Reading the interface between a nanobody and an acylphosphatase

A phenylalanine stands out from a helix of our target, an acylphosphatase from Bacillaceae, and offers its ring to the binder. Beside it lie an arginine, a second phenylalanine and a glycine-rich loop. The binder is a nanobody (VHH) of 120 residues, numbered sequentially along the chain rather than by an antibody scheme.

The target sequence is: MKYVRIHVRGRVQGVGFRFFTQQLAMEHHVFGWVRNEDDGSVLIEATADDQDMKNFITQIKQGPSRFAKVQEADVTKLKGDPGFTSFGIKG

The starting nanobody is: EVQLVESGGGLVQAGGSLRLSCAASGFTVSTAFMYWYRQAPGKEREWVAAIGPGDITYYADSVKGRFTISRDNSKNTVYLQMNSLKPEDTAVYYCNVDHFGPGGGGGYYWGQGTQVTVSS

Predicted structure:
Amino acid sequence: MKYVRIHVRGRVQGVGFRFFTQQLAMEHHVFGWVRNEDDGSVLIEATADDQDMKNFITQIKQGPSRFAKVQEADVTKLKGDPGFTSFGIKG
Amino acid sequence: EVQLVESGGGLVQAGGSLRLSCAASGFTVSTAFMYWYRQAPGKEREWVAAIGPGDITYYADSVKGRFTISRDNSKNTVYLQMNSLKPEDTAVYYCNVDHFGPGGGGGYYWGQGTQVTVSS
């Protein structure tokens, strides 16, 4: 089980990014949440098995929406188990 | 201010149809990503349909072929045409937009919801 924070910058708000991130998470059995930040970035916290997490991060970096342009994606490994059981969109 | 107002919900027998409306103000629907979600009692809110720029549409597997999302730009309104309704479609249906606020900040705005009840 991997637990990460992903901070995404670029043209990532108002382009369906959070929606397509949730769809991608469901496809790859990733749990957690995604949120818009006030500075125009998107923040993700996620848990998954190793291969599912690798695939998820790869797709996030490529942009889960054809309308998005990801310029930076900072991935930080976190410790512990937050107990996520679904993937939600936060505000 | 962004506002979304859903309407068109009601009680319908299985196999029936309803058309939901989402009247939008504070932004232009034609260039936005607009969504329908639903929440059944005791369940998490789940995505149903989306419409993006250029009228590109997306559907959850559970509704594909039965539901159609569309928009009328002259009325700044998004629709959800629901056909072949099933009891499992019973839920509060919410309209949603992923919109940039003034100054470039993002916002995720919801309507109040409209109840759809499908009886067997």

All structures and binding outcomes here are predictions, with no experimental measurements behind them.

That ring is the target's Phe19, and at the start the binder's Tyr35, Trp47 and Ala50 gather around it. Of the binder's three variable loops, CDR1 and CDR2 mostly meet aromatic side chains, while CDR3 meets the target's Gln13, Gly14 and Arg18. Each variant is built from the incumbent, the best design so far, and compared with it. Substitutions are always in the binder.

We begin with Gly54→Asp in CDR2 and Gly105→Lys in CDR3. Gly54 has no lasting contact, and Gly105 only grazes the target's Gln13 and Asp38. This pair is modeled as enhancing binding, and the variant becomes the incumbent. Asp54 forms a salt bridge with the target's Arg66 and rests against Phe67, while Lys105 hydrogen-bonds to the backbone of Asp38 and lies along Asp38 and Asp39. Each charge meets a complementary patch, which probably helps, though we cannot divide the credit.

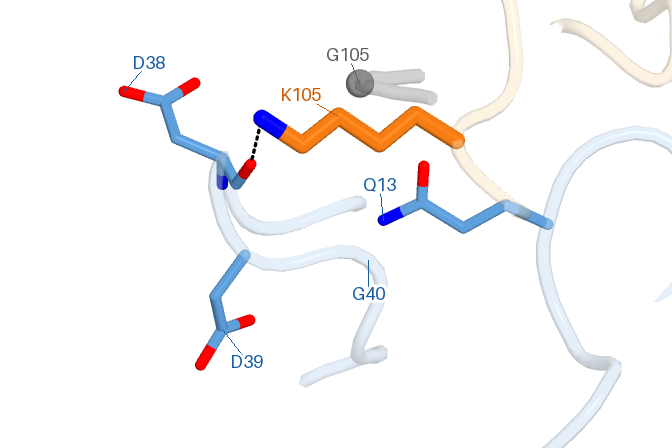
Gly105→Lys near the target's Gln13, Asp38 and Asp39, with the old side chain gray, the new one orange and target residues blue. Only one of the repeated predictions is pictured each time, with dashes for its possible hydrogen bonds; the description keeps to bonds found in a majority of the models.

Next come Phe33→Met in CDR1 with Phe100→Ala and Tyr108→Asp in CDR3. Phe33 lies against the target's Val15, Gly16, Phe20 and Phe67, Phe100 against Arg11 and Gly14, and Tyr108 against Arg18. In this variant the predicted interaction is greatly strengthened, and all three substitutions are carried forward. Met33 fits among the target's Phe19, Phe20 and Phe67, Ala100 keeps the Gly14 contact, and Asp108 forms a salt bridge with Arg18. A flexible chain among rings and an acid beside an arginine are both plausible contributors.

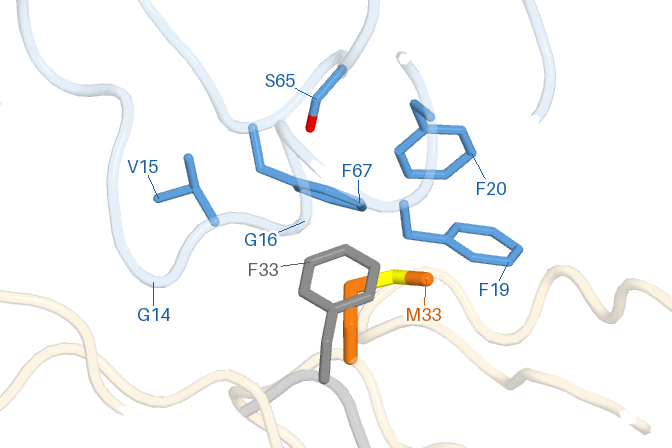
Phe33→Met among the target's Val15, Gly16, Phe19, Phe20 and Phe67.

Now take Ile56→Leu in CDR2 with Lys105→Leu and Gly106→Asp in CDR3. Ile56 brushes the target's Arg66, Lys105 bonds to the Asp38 backbone, and Gly106 makes a backbone hydrogen bond to Gln13. Predicted affinity after these substitutions is much reduced. The model finds no reliable placement for the binder, so there are no new contacts to read. Leucine cannot supply lysine's side-chain hydrogen bond, but that is only one possible cause.

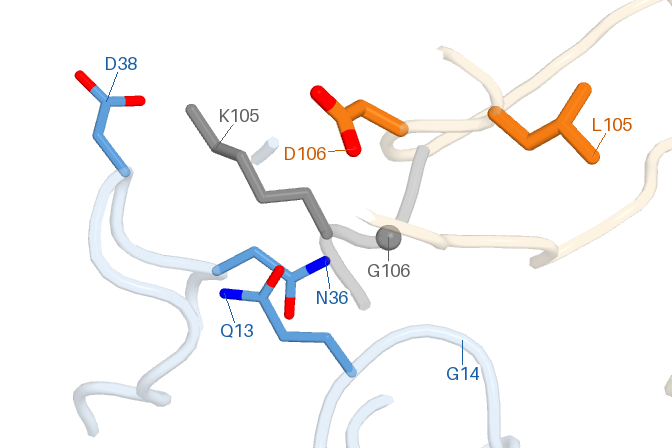
Lys105→Leu and Gly106→Asp, laid onto the earlier design's pose, near the target's Gln13, Gly14, Asn36 and Asp38.

Gly106→Asp appears again, now with Tyr58→Phe in CDR2. Tyr58 touches the target's Phe19 and Phe20, and Gly106 holds Gln13. The combination is a large predicted loss for binding. Phe58 keeps only Phe20, and Asp106 makes no stable contact. The binder's Met33 and Ala50 also leave Phe19, and its Asp98 loses a hydrogen bond to the Gly14 backbone. Some contacts form elsewhere, but they apparently do not offset the loosening around both the helix and the loop.

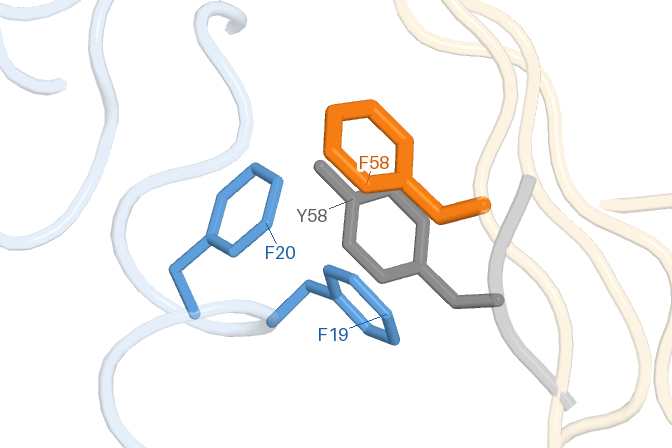
Tyr58→Phe beside the target's Phe19 and Phe20.

Ala50→Val enlarges a CDR2 side chain that sits against the target's Phe19. This substitution is expected to lower affinity, so alanine stays. Valine still touches Phe19, but the binder's Met33 and Tyr58 no longer do. The branched side chain probably takes up room that the ring needs in order to meet its other partners.

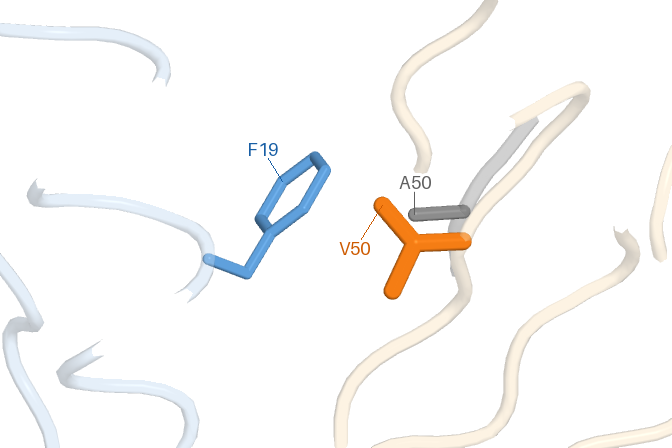
Ala50→Val beside the target's Phe19.

Gly107→Tyr changes a CDR3 position with no regular contact with the target. Compared with the incumbent, it is predicted to enhance affinity, and this variant takes over. Tyrosine has no lasting contact either, so the interface does not explain the gain. One possibility is that replacing a glycine restrains a very flexible loop.

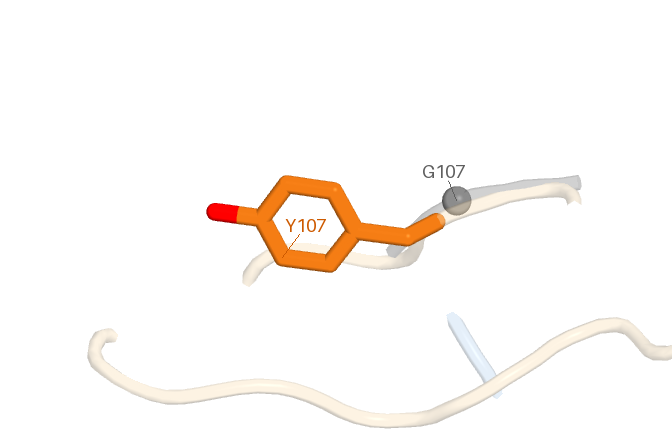
Gly107→Tyr, with no target residue close enough to be drawn.

Consider Tyr35→Asn, at the end of CDR1, with Ala100→Leu. Tyr35 rests on the target's Phe19 and Ala100 on Gly14. As modeled, the pair appears to impair binding severely. No dependable bound arrangement emerges. Asparagine removes an aromatic partner of Phe19, and leucine adds bulk beside the target's loop; either could be responsible.

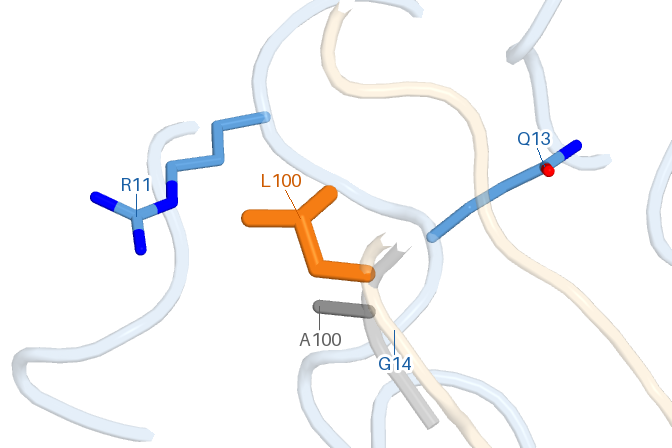
Ala100→Leu near the target's Arg11, Gln13 and Gly14.

Another variant combines Met33→Asn, Ala100→Ser and Gly106→Tyr. Met33 touches the target's Phe19, Phe20 and Phe67, Ala100 touches Gly14, and Gly106 bonds to Gln13. Here the computed interaction is greatly weakened. The binder's position is too uncertain for us to assign contacts. A polar amide would seem a poor match for a cluster of rings, and tyrosine may not fit where glycine does.

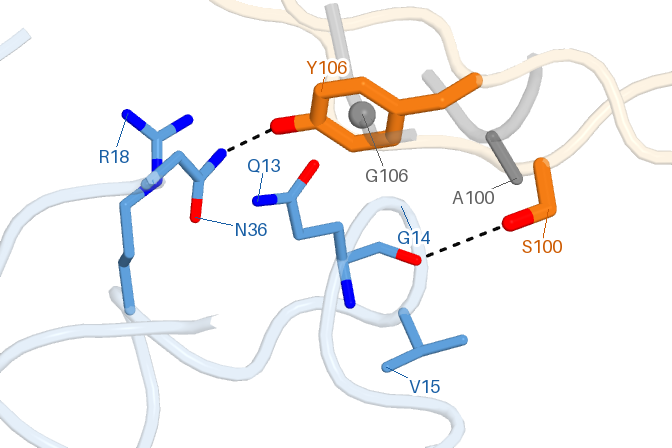
Gly106→Tyr and Ala100→Ser near the target's Gln13, Gly14, Arg18 and Asn36.

Asp98→Ile and Asp108→Glu alter the CDR3 acids that pair with the target's Arg18. Asp98 also sits against Gly14 and hydrogen-bonds to the backbone of Gly14 and Gly16. Expected affinity after the two substitutions is sharply reduced, and the model cannot settle on a complex. Acylphosphatases bind phosphate with this loop and arginine, so a carboxylate is a natural guest. Isoleucine offers neither its charge nor its hydrogen bonds, although the longer acid at 108 may matter too.

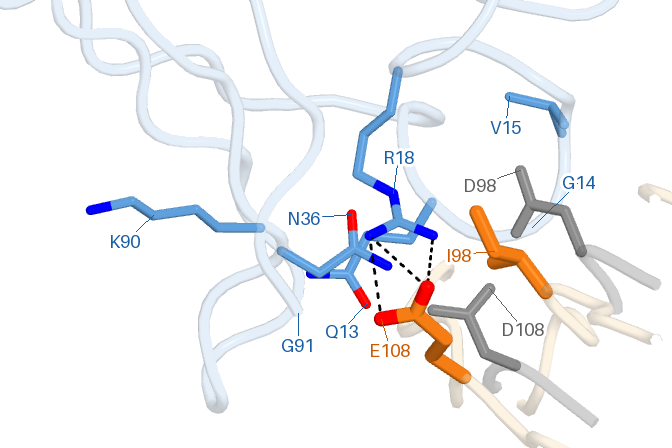
Asp98→Ile and Asp108→Glu near the target's Gly14, Val15, Arg18 and Lys90.

We then pair Ala50→Met with Asp98→Gly. Ala50 touches the target's Phe19, and Asp98 ties together Gly14, Gly16 and Arg18. These substitutions amount to a heavy loss in predicted binding. The binder shifts: Met50 meets Phe20 instead of Phe19, Gly98 scarcely reaches Gly14, and Met33 exchanges Phe19 and Phe20 for Val15. Crowding at one position and a missing polar anchor at the other could both contribute.

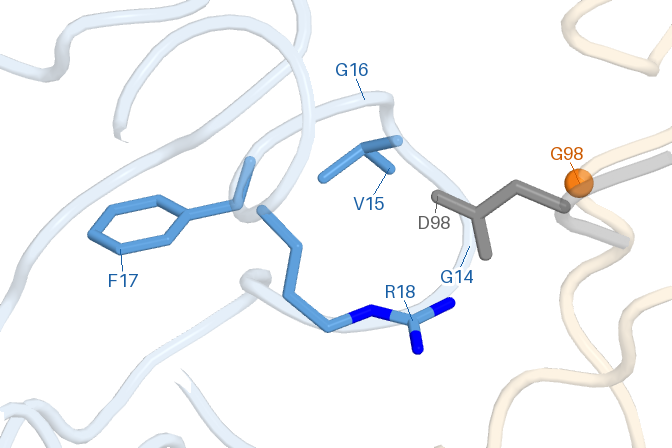
Asp98→Gly beside the target's loop from Gly14 to Arg18.

Met33→Thr, Ala100→Leu and Lys105→Thr replace residues that contact, respectively, the target's phenylalanine cluster, Gly14 and the Asp38 backbone. Together they are expected to lower affinity greatly. The predicted placement is unreliable. Threonine may be too short to do the work of methionine or lysine, and leucine may crowd the loop, but this variant cannot separate those ideas.

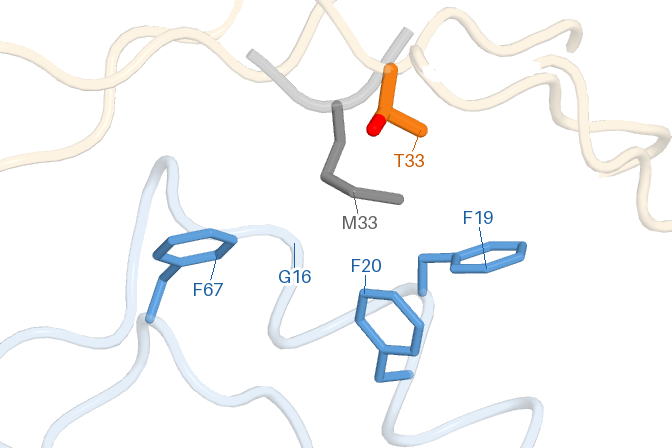
Met33→Thr near the target's Gly16, Phe19, Phe20 and Phe67.

Asp108→Gly, made alone, removes a side chain that forms a salt bridge with the target's Arg18. Against the incumbent, it is predicted to reduce affinity by a wide margin. Gly108 has no persistent contact, and the binder's Asp98 loses its hydrogen bond to Gly14. We can infer that Asp108 matters in its own right, perhaps both pairing with the arginine and steadying CDR3.

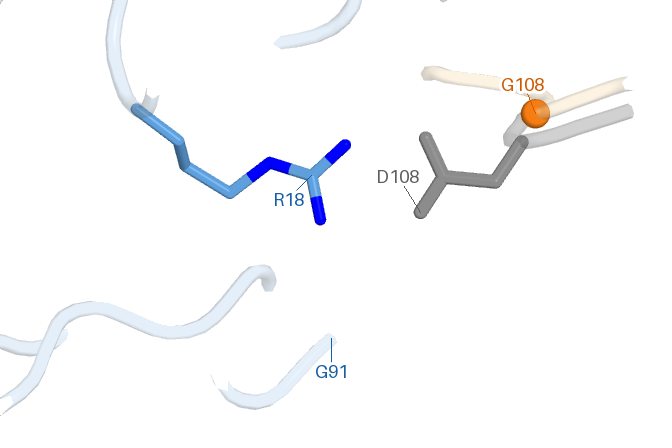
Asp108→Gly near the target's Arg18 and Gly91.

Thr31→Ser trims a CDR1 residue that does not regularly touch the target. In the model, it appears to leave binding about the same, and the incumbent remains. Serine is equally uninvolved, which suggests that the missing methyl group does little for this interface.

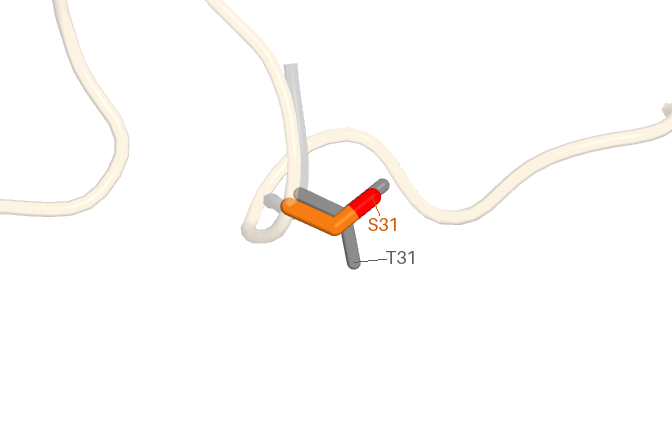
Thr31→Ser, with no target residue near enough to be shown.

Gly106→Arg puts a long, charged side chain on the residue whose backbone bonds to the target's Gln13. The predicted interaction is drastically weakened, and no trustworthy complex results. Aspartate and tyrosine here also belong to poor variants, but this substitution stands alone. Since acidic, aromatic and basic replacements all fare badly, the position probably needs glycine's small size or backbone freedom.

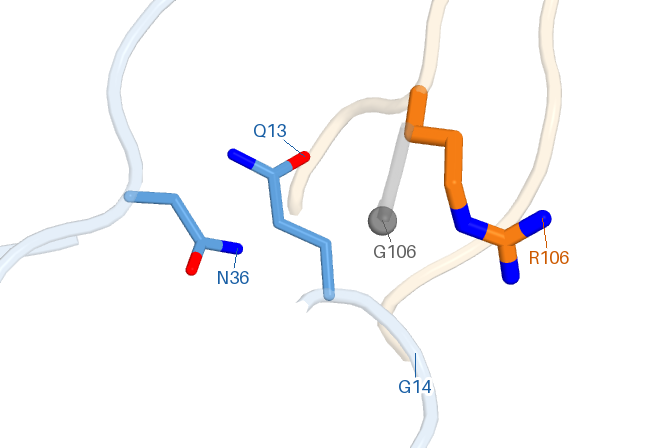
Gly106→Arg near the target's Gln13, Gly14 and Asn36.

Now we combine Tyr35→Phe with Ala100→Phe. The old residues lie against the target's Phe19 and Gly14, respectively. Computed affinity after this pair is reduced. Phe35 keeps Phe19, and Phe100 spreads across Arg11, Gln13 and Gly14, yet the binder's Met33 loses Phe19 and Asp98 loses its hydrogen bond to Gly14. The ring at 100 may gain surface at its neighbors' expense, though the missing hydroxyl at 35 could also count.

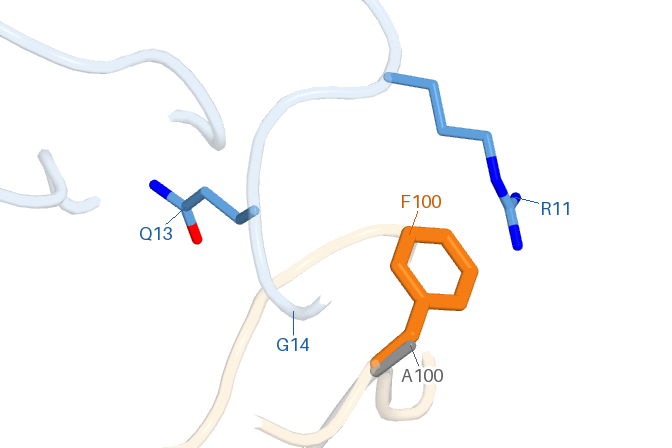
Ala100→Phe beside the target's Arg11, Gln13 and Gly14.

Asp54→Gly comes with Lys105→Arg. Asp54 pairs with the target's Arg66 and touches Phe67, while Lys105 bonds to the Asp38 backbone. The variant is a major predicted loss for binding. Arg105 preserves that hydrogen bond and adds a salt bridge with Asp38, whereas Gly54 loses both partners. The contacts point to position 54 as the likelier cause, without proving it.

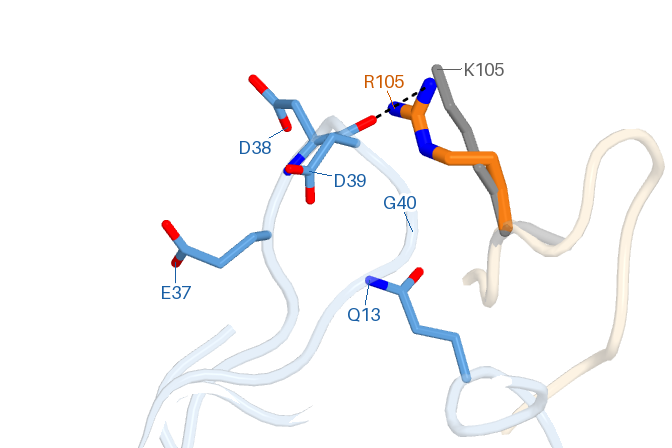
Lys105→Arg near the target's Gln13, Glu37, Asp38 and Asp39.

Tyr58→Phe returns alongside Asp108→Tyr. Tyr58 spans the target's Phe19 and Phe20, and Asp108 pairs with Arg18. The two substitutions are expected to lower affinity steeply. Tyr108 lies against Arg18 without a salt bridge, Phe58 retains only Phe20, and the binder's Met33 loses Phe19. The lost charge fits the result with Gly108. Both variants containing Phe58 lose contact with Phe19, but neither tests that substitution alone.

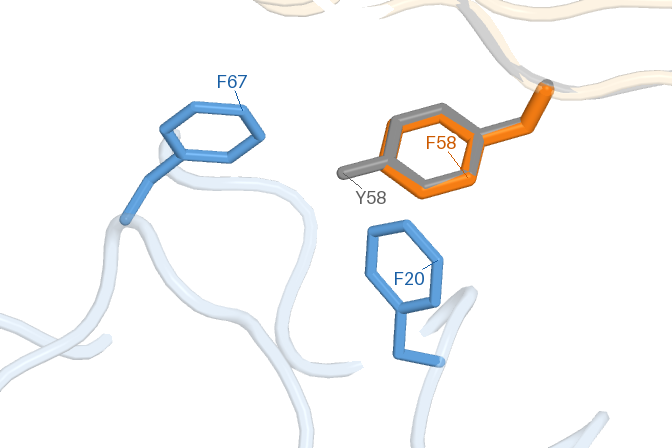
Tyr58→Phe near the target's Phe20 and Phe67, with the old binder laid onto the new pose.

Asp54→Glu lengthens by one methylene the acid that meets the target's Arg66 and Phe67. Compared with the incumbent, it is predicted to reduce affinity greatly. Glu54 keeps the salt bridge but leaves Phe67, and the binder's Ile56 now touches Arg66. Charge alone seems insufficient: the shorter aspartate probably lets this loop engage both target residues at once.

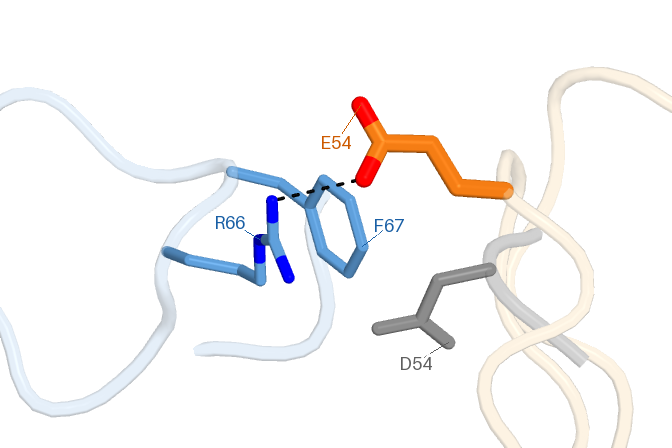
Asp54→Glu beside the target's Arg66 and Phe67.

Lys105→His changes the residue that hydrogen-bonds to the target's Asp38 backbone. As modeled, it leaves binding essentially unaffected, and lysine is retained. Histidine makes the same hydrogen bond and also touches Asp39. Since histidine is usually mostly uncharged, donating that bond may matter more than carrying a full positive charge.

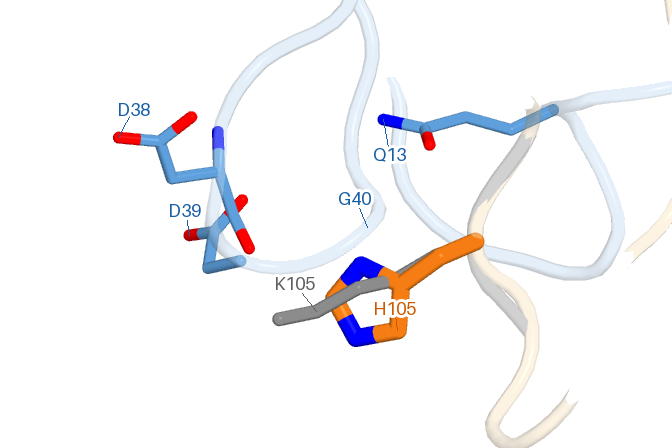
Lys105→His near the target's Gln13, Asp38 and Asp39.

The best design overall is the incumbent established by Gly107→Tyr, which also carries Phe33→Met, Gly54→Asp, Phe100→Ala, Gly105→Lys and Tyr108→Asp. It is predicted to bind far better than the starting nanobody, and its interface is modeled with confidence.

Its sequence is: EVQLVESGGGLVQAGGSLRLSCAASGFTVSTAMMYWYRQAPGKEREWVAAIGPDDITYYADSVKGRFTISRDNSKNTVYLQMNSLKPEDTAVYYCNVDHAGPGGKGYDYWGQGTQVTVSS

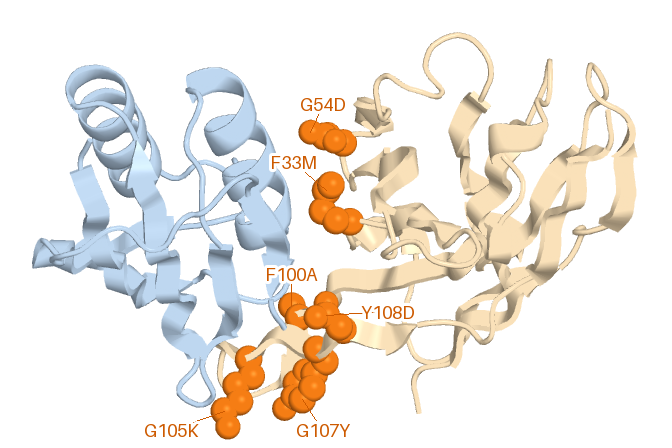
The whole final complex, with the target pale blue, the binder pale orange and side chains that differ from the start as orange spheres.

What does this target want? Against its Phe19, Phe20 and Phe67, the predictions favor a close-fitting, largely nonpolar surface: flexible Met33, aromatic Tyr35, Trp47 and Tyr58, small Ala50, and Pro53 beside Phe67. Trp47 and Pro53 are never varied, so their support comes from contacts alone. For the target's arginines, the predictions favor short acids, with the binder's Asp98 and Asp108 at Arg18 and Asp54 at Arg66. Asp98 also engages the backbone of the target's glycine-rich loop.

Along that loop, the favored binder stays small, with Ala100 at the target's Gly14 and Gly106 at Gln13. It offers the target's Asp38 backbone a hydrogen-bond donor, lysine or histidine, from position 105, and carries tyrosine at 107 for reasons the contacts leave open. The predictions argue against enlarging Ala50, replacing Gly106, lengthening Asp54 or removing the acid at 108. With less certainty, because these substitutions come only in combination, they also discourage losing Asp98, adding bulk at 100, and placing short polar side chains at 33 or 35.